The starting design is an antibody Fv that meets its target, a bacterial ASCH domain-containing protein, mainly through the heavy chain's CDR-H3 loop.

Target: MPQFNFKKQFAPAVESGKKRQTIRAKRKDGRNPHVGDTLYLFVGLRTKGCRRLGEAICKEVHQITIDYTGINVDGEWLLTVAKNELARADGFNDYYEMKDFFRKEHGLPFEGLLYKW

Starting design: VH: QVQLQESGPGLVKPSETLSLTCTVSGGSISNKDLYWGWIRQPPGKGLEWIGSINHSGSTKYNPSLKSRVTISVDTSKNQFSLKMNSMTAADTAVYYCARALNYPRSYLSKGKTLIFLYWGQGTLVTVSS VL: QSALTQPPSVSGAPGQRVAISCTGSSAYIGAGNSVHWYQQLPRTAPKLLIYGNKNRRSGVPDRFSGSQSGTSASLVITGLQPEDEADYFCQSTDSSGRYAVFGTGTKVTVL

Co-folded model of the target and the binder:
């Protein structure tokens, strides 16, 4: 049962439906969500403050790399407009805010999966 | 654990109307991103898409069948239905309901396609006097 | 008239490679549309095997692969196994993504 935990800063946008994507590292056990799966969305997962934000059908799964030069999705480097659109869809003001977040949280280059619902 | 189950009569007389219902469990038919389809398969033959409907009642039908097919949705019962008028022996088939999803060809592509991820077990409908 | 044509049958010995073609008009293959493949074992409902030309559904072995070029798509089974004996259908939609069509179907026989 695929569960995604969100930081508190993203929870309102996820719950309202303004944020309908997330970027995650691949699971070490290889059991990543697939297209068609029901995704269960939480804040505070596995804590006393756990709250369910909603559920959605996984519509898309893409390979994504974020590095110092840009964003690659499924082998294609995004142009400036697309980078900023992806970043805003993910809950950031622009690409530079998203890049800085991933650099601090994971280091760059970051490789993972982009899920859309 | 979405499950789809077809129900309806297994025998229909020539010229009469087939009426089938698909009951959905483990998921909501009201989801705006999903499509609900009917597909049939005559014995020993291939698959034929009949049509699909979304949560709002928007339908598309196989052009070869559309003059006699109606698909409807009942969100309160979590069901969708097929009616097919003027049945003949050529309409004898296993009828499947299915849940479909639009999928893009690539991340930036505007091209869309339907994929049928979950299928009912199918119900045989025989058209005979 | 089916918009997607497949060979009626193909066969191979265990361990061999078989390929199934799916050909159609540009309205259904090529114009931004993807081809999907379904496996139908005897007396069962079809099951999605490959979607978006080349993506394997969860649990589908690596010996199944799909590709698309021009107005043709192909499903390839390498290392053919007895359990691969089934009917295989390609499926596409038009450019709107709302009008689905299935191919004529191919019976795979394992010798």
């Amino acid at each position: 049962m695929p569960q995604f935990n969100f930081k508190k800063q993203f929870a309102p946008a996820v719950e309202s439906g303004k944020k309908r994507q997330t970027i995650r590292a691949k699971r070490k056990d290889g059991r990543n969500p697939h297209v068609g799966d029901t995704l269960y969305l939480f804040v505070g997962l596995r804590t006393k403050g756990c709250r369910r934000l909603g559920e959605a059908i996984c519509k898309e799964v893409h390979q994504i790399t974020i590095d110092y030069t840009g964003i690659n999705v499924d082998g294609e480097w995004l142009l400036t407009v697309a980078k900023n659109e992806l970043a805003r869809a993910d809950g950031f003001n622009d690409y530079y805010e998203m890049k800085d977040f991933f650099r601090k949280e994971h280091g760059l280059p970051f490789e993972g999966l982009l899920y859309k619902w | 654990q979405v499950q789809l189950q077809e129900s309806g009569p297994g025998l229909v007389k020539p010229s009469e109307t087939l009426s089938l219902t698909c009951t959905v469990s483990g998921g909501s038919i009201s989801n705006k991103d999903l499509y609900w389809g009917w597909i049939r398969q005559p014995p020993g033959k291939g698959l034929e898409w009949i049509g699909s409907i979304n949560h709002s009642g928007s339908t598309k039908y196989n052009p070869s069948l559309k003059s006699r097919v109606t698909i409807s949705v009942d969100t309160s019962k979590n069901q969708f239905s097929l009616k097919m008028n003027s049945m003949t022996a050529a309409d004898t088939a296993v009828y499947y309901c299915a849940r479909a999803l639009n999928y893009p060809r690539s991340y930036l592509s505007k091209g869309k396609t339907l994929i049928f991820l979950y299928w009912g077990q199918g119900t045989l409908v025989t058209v005979s006097s | 008239q089916s918009a997607l044509t497949q060979p009626p049958s193909v066969s191979g010995a265990p361990g061999q490679r078989v390929a199934i073609s799916c050909t159609g008009s540009s309205a259904y293959i090529g114009a931004g549309n993807s081809v999907h493949w379904y496996q139908q074992l005897p007396r069962t409902a079809p099951k999605l095997l490959i979607y978006g030309n080349k993506n394997r559904r969860s649990g589908v072995p690596d010996r199944f692969s799909g590709s698309q070029s021009g107005t043709s798509a192909s499903l390839v089974i390498t290392g053919l196994q007895p359990e691969d004996e089934a009917d295989y259908f390609c499926q596409s939609t038009d450019s709107s993504g709302r009008y689905a069509v299935f191919g004529t179907g191919t019976k795979v026989t394992v010798l």

H: and L: mark the binder's heavy and light chains, and unprefixed residues belong to the target. Numbering runs sequentially along each chain. All structures and binding outcomes here are computational estimates, and none has been measured.

In CDR-H3, H:Tyr107 rests among His62, Val73, Leu78, Leu86 and Leu114, while H:Arg99 hydrogen-bonds to the Gly36 backbone. H:Asp33 in CDR-H1 forms a salt bridge with Lys59, and the light chain lies against His34 and Val35. Each trial modifies the reference, meaning the best design so far.

## Trial 1: H:Tyr118

H:Tyr118 in CDR-H3, which grazes Gly36, goes to Phe. For this variant, binding probably persists unchanged. Phe makes the same glancing contact, suggesting that the hydroxyl contributes little. The reference stays.

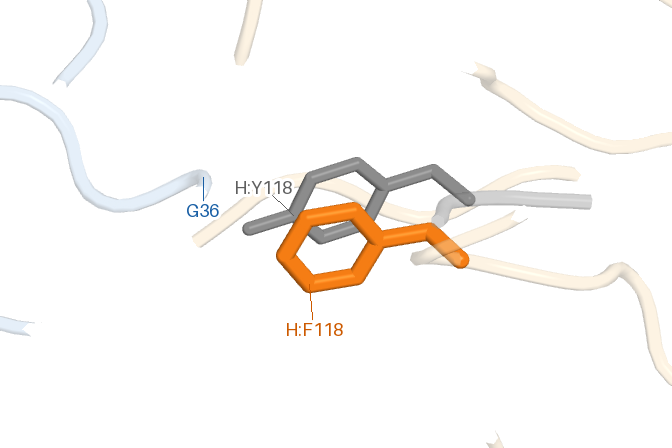
H:Tyr118 to Phe beside Gly36, with the old side chain gray, the new one orange and the target blue. Each close-up shows one of several predicted models, with close polar atoms joined by dashes; the discussion ignores those that don't recur across predictions.

## Trial 2: H:Tyr103 and H:Tyr107

Here H:Tyr103 to Asp and H:Tyr107 to Phe are examined. The first tyrosine lies on Val35, and the second occupies the largely nonpolar patch around Val73. Predicted binding is greatly diminished, and both replacements are dropped. The variant cannot be placed reliably on the target. A carboxylate against valine is a plausible liability, but either change could be responsible.

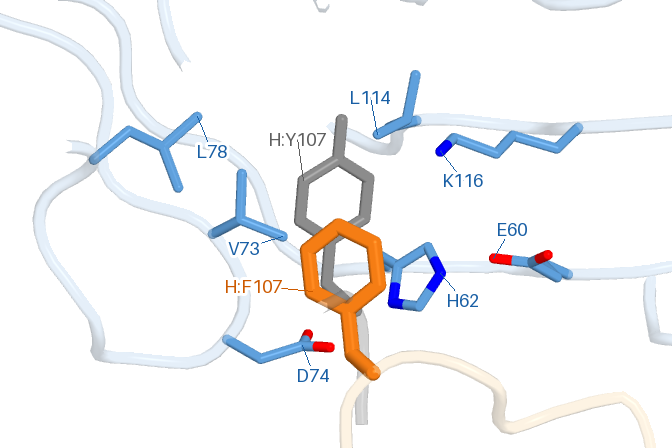
H:Tyr107 to Phe, with target residues including His62, Val73, Leu78 and Leu114.

## Trial 3: H:Pro104 and H:Leu117

In CDR-H3, H:Pro104 goes to Lys and H:Leu117 to Asn. The proline sits against Glu60, and the leucine brushes Val35 and Gly36. Given these replacements, the variant is expected to surpass the reference in binding, and it becomes the new reference.

H:Lys104 only skims Glu60, and H:Asn117 skims Gly36. H:Tyr107 gains backbone hydrogen bonds to His62 and Asp74, H:Leu101 shifts from Lys59 to Gly36, and L:Ser58 eases off His34. A positive charge near Glu60 and a resettled loop may both help, though the replacements cannot be credited separately.

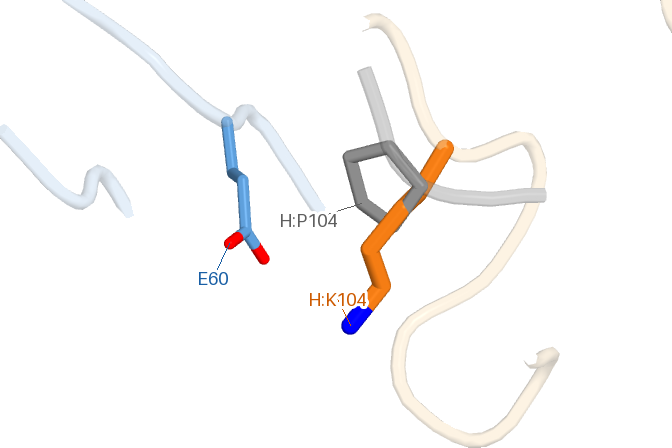
H:Pro104 to Lys beside Glu60.

## Trial 4: H:Leu108

H:Leu108, a CDR-H3 residue lying on Glu76 and Leu78, goes to Phe. For this variant, binding probably improves, so it takes over as the reference. The ring keeps both partners, while H:Tyr107 gives up Leu78 and H:Lys104 settles against Glu60. A broad aromatic face likely covers this target loop better than leucine does.

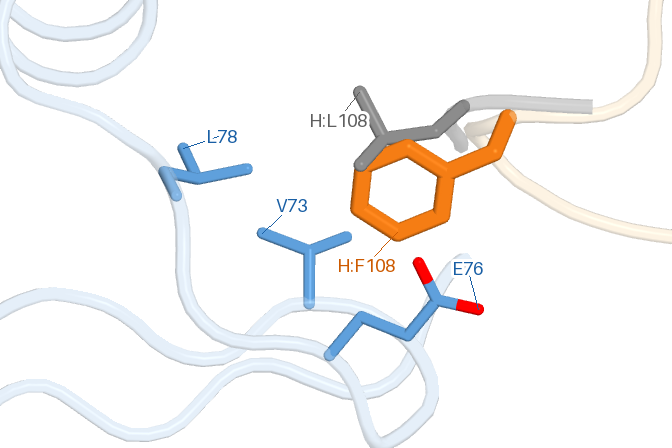
H:Leu108 to Phe near Val73, Glu76 and Leu78.

## Trial 5: H:Tyr107 and L:Ser58

This trial pairs H:Tyr107 to Lys with L:Ser58 to Asp. The tyrosine contacts His62, Val73, Leu86 and Leu114, while the CDR-L2 serine just reaches His34 and Asp37. Binding is predicted to weaken, and the reference stands.

H:Lys107 keeps the backbone hydrogen bonds but loses both leucines and approaches the positive Lys116. L:Asp58 hydrogen-bonds to His34 but sits near the negative Asp37. A salt bridge from L:Arg57 to Asp37 appears, while one from H:Lys104 to Glu60 disappears. Lost nonpolar contact and charge repulsion probably outweigh the gains.

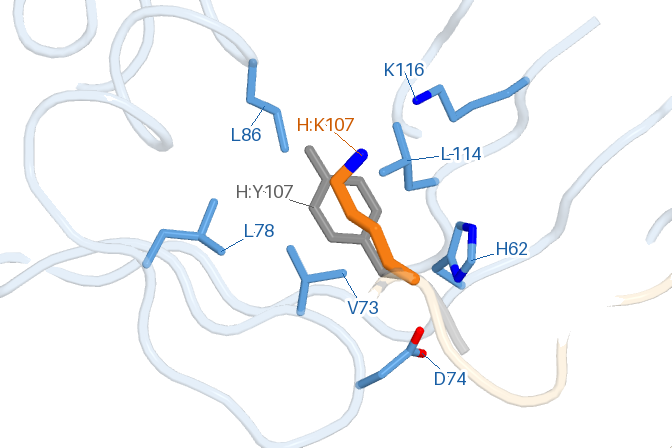
H:Tyr107 to Lys amid His62, Val73, Leu86, Leu114 and Lys116.

## Trial 6: H:Tyr107 and L:Tyr51

H:Tyr107, on its nonpolar patch, goes to Asp, and the framework residue L:Tyr51 goes to Arg. The latter tyrosine lies against His34 and Val35, hydrogen-bonding to His34 and to the Val35 backbone. The variant is expected to fall far short of the reference in binding and is discarded. No dependable pose emerges. Putting charges in place of two well-seated rings may disrupt both contact areas.

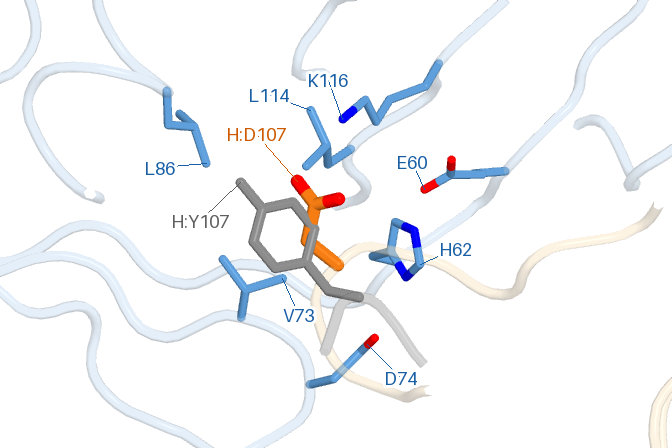
H:Tyr107 to Asp, laid onto the earlier design's pose, near His62, Val73, Leu86 and Leu114.

## Trial 7: H:Leu101 and L:Tyr51

H:Leu101, which covers Gly36 from CDR-H3, goes to Thr, and L:Tyr51, against His34 and Val35, goes to Trp. Binding probably deteriorates sharply, so neither is kept. The variant's placement is too uncertain to read contacts from. Threonine may be too short, or tryptophan too bulky and unable to copy the hydroxyl's bonds.

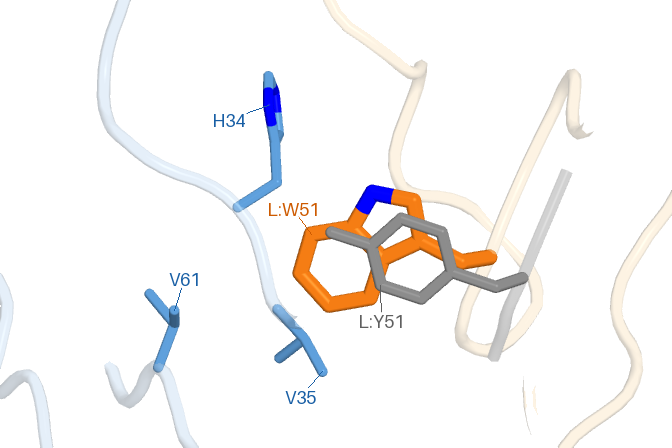
L:Tyr51 to Trp near His34 and Val35.

## Trial 8: H:Asp33 and H:Leu34

Two CDR-H1 replacements are examined, H:Asp33 to Thr and H:Leu34 to Asn. The aspartate pairs with Lys59, and the leucine leans on Ile57. Modelled binding is diminished, and the reference is retained.

H:Thr33 contacts Ile57 and Lys59 without a salt bridge, H:Asn34 hardly reaches Ile57, and H:Leu101 moves from Gly36 to Ile57. The cost may come from poorer nonpolar cover at H:34, the lost charge pair, or both.

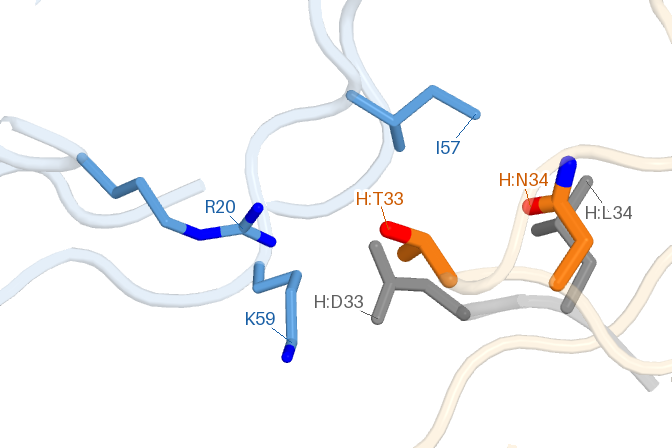
H:Asp33 to Thr and H:Leu34 to Asn near Arg20, Ile57 and Lys59.

## Trial 9: L:Tyr51

L:Tyr51 goes to Phe, removing the hydroxyl from the ring beside His34 and Val35. The variant is expected to fall short of the reference in binding and is set aside. Phe keeps its contact with Val35 but loses His34 and both hydrogen bonds, and H:Leu101 slips off Gly36. Since only the hydroxyl differs, its bonding is the likely advantage of tyrosine.

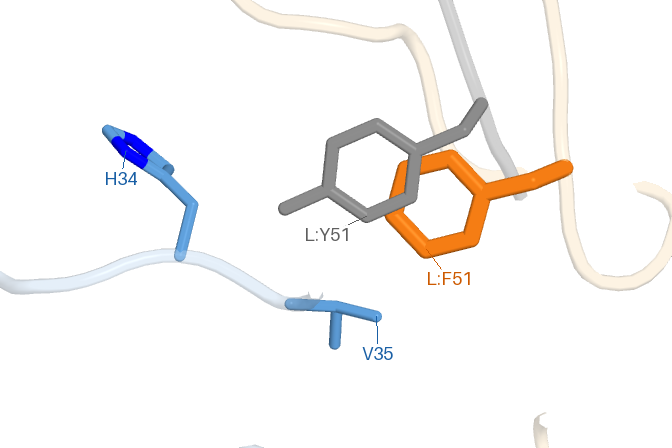
L:Tyr51 to Phe beside His34 and Val35.

## Trial 10: H:Gly111 and L:Thr93

H:Gly111 in CDR-H3 and L:Thr93 in CDR-L3 each go to Ser. Neither original residue touches the target consistently. For this variant, binding probably improves, making it the reference. Neither serine makes steady contact, and L:Tyr51 loses its bond to the Val35 backbone, so the contacts do not explain the gain.

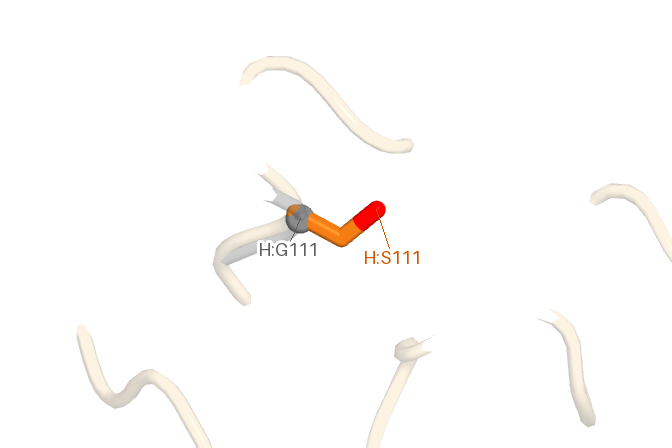
H:Gly111 to Ser, with no target residue close enough to draw.

## Trial 11: H:Lys112 and L:Arg98

Here H:Lys112 to Leu in CDR-H3 and L:Arg98 to Lys in CDR-L3 are examined. Both positions lack lasting target contact. Predicted binding is essentially unaffected, and the reference stays. The new side chains also remain clear of the target, which probably explains the tolerance.

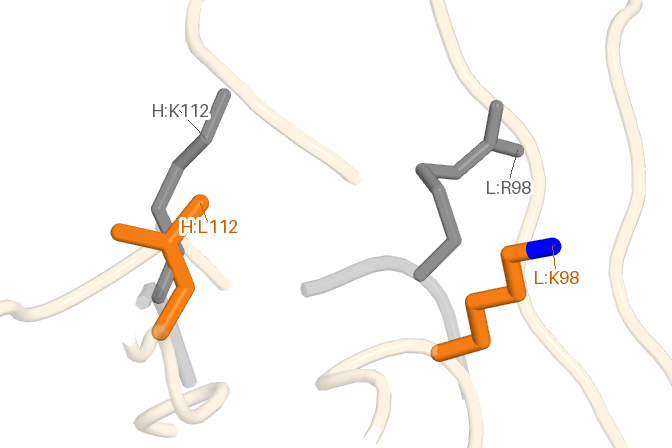
H:Lys112 to Leu and L:Arg98 to Lys, with no target residue in drawing range.

## Trial 12: H:Lys60

H:Lys60 in CDR-H2, which has no stable target partner, goes to Asn. The variant is expected to roughly equal the reference in binding and is not adopted. Asn finds no partner either, so this charge appears dispensable.

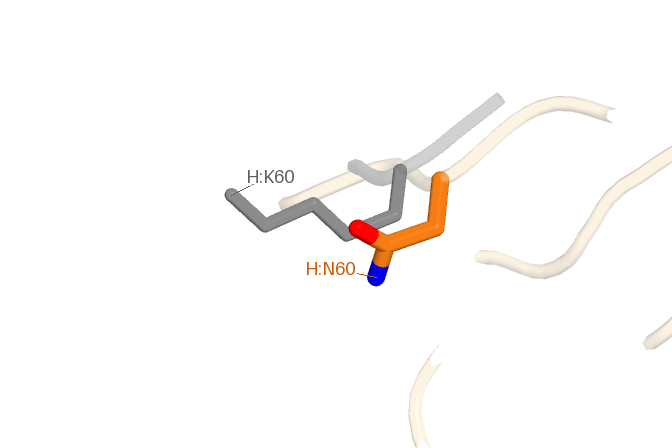
H:Lys60 to Asn, with no target residue near enough to show.

## Trial 13: H:Tyr103 and H:Phe108

H:Tyr103, on Val35, goes to Phe, and H:Phe108, on Glu76 and Leu78, goes to Tyr. Binding probably remains about the same, leaving the reference in place. Both rings keep their partners, H:Ser106 moves against Asp74, and H:Tyr107 loses Leu86. At both replaced positions, the ring seems to matter more than the hydroxyl.

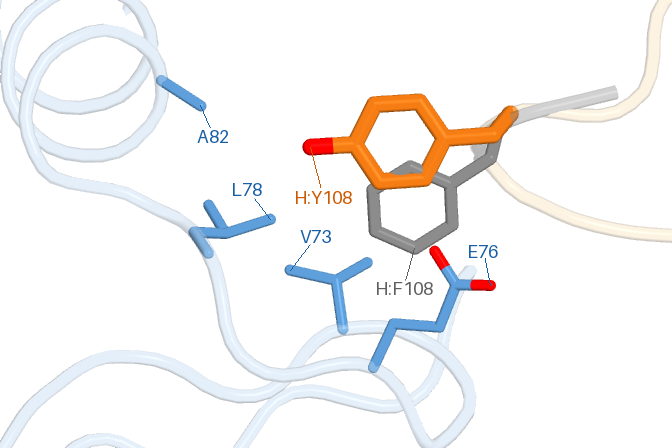
H:Phe108 to Tyr near Val73, Glu76, Leu78 and Ala82.

## Trial 14: H:Asp33 and H:Ser106

H:Asp33, the partner of Lys59, goes to Pro, and H:Ser106, which grazes His62 and Asp74 from CDR-H3, goes to Thr. Modelled binding is little affected, and the reference is unchanged. H:Pro33 lies against Ile57 and Lys59, and H:Thr106 against Asp74. Added packing may offset the missing salt bridge, which therefore looks replaceable.

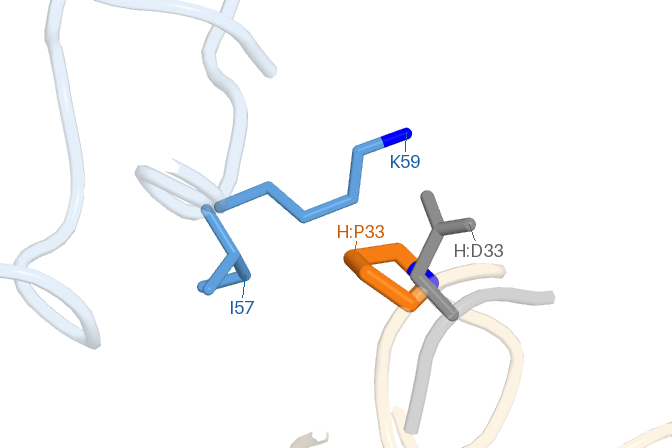
H:Asp33 to Pro beside Ile57 and Lys59.

## What the target wants

The best design comes from trial 10 and is predicted to bind far better than the start, with a confidently modelled interface. It carries H:Pro104 to Lys, H:Leu108 to Phe, H:Gly111 to Ser, H:Leu117 to Asn and L:Thr93 to Ser.

Final design: VH: QVQLQESGPGLVKPSETLSLTCTVSGGSISNKDLYWGWIRQPPGKGLEWIGSINHSGSTKYNPSLKSRVTISVDTSKNQFSLKMNSMTAADTAVYYCARALNYKRSYFSKSKTLIFNYWGQGTLVTVSS VL: QSALTQPPSVSGAPGQRVAISCTGSSAYIGAGNSVHWYQQLPRTAPKLLIYGNKNRRSGVPDRFSGSQSGTSASLVITGLQPEDEADYFCQSSDSSGRYAVFGTGTKVTVL

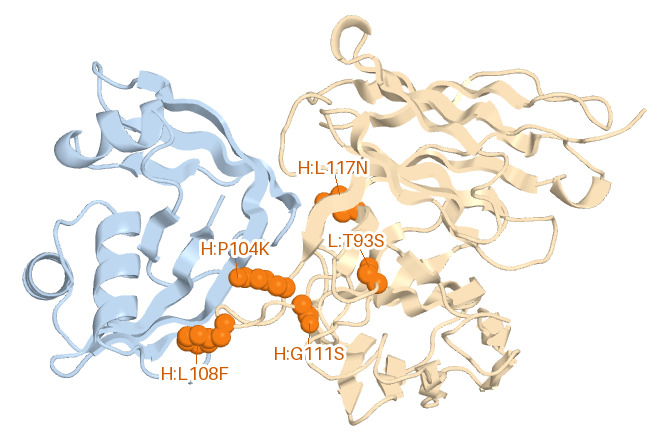
The final complex, with the target pale blue, the binder pale orange and the changed side chains as orange spheres.

The predictions favor an aromatic CDR-H3: Phe or Tyr at H:103 on Val35 and at H:108 on Glu76 and Leu78, and Tyr at H:107 against His62, Val73, Leu86 and Leu114. They also favor Tyr at L:51, with its hydroxyl available to His34. Around these, H:Arg99 and H:Leu101 engage Gly36, and H:Lys104 forms a salt bridge with Glu60. H:33 can meet Lys59 through either charge or packing.

The predictions argue against removing the L:51 hydroxyl. More tentatively, since these changes were only tried in pairs, they discourage charges at H:103, H:107 or L:51, Trp at L:51, an acid facing Asp37, and small polar residues in place of H:Leu34 or H:Leu101.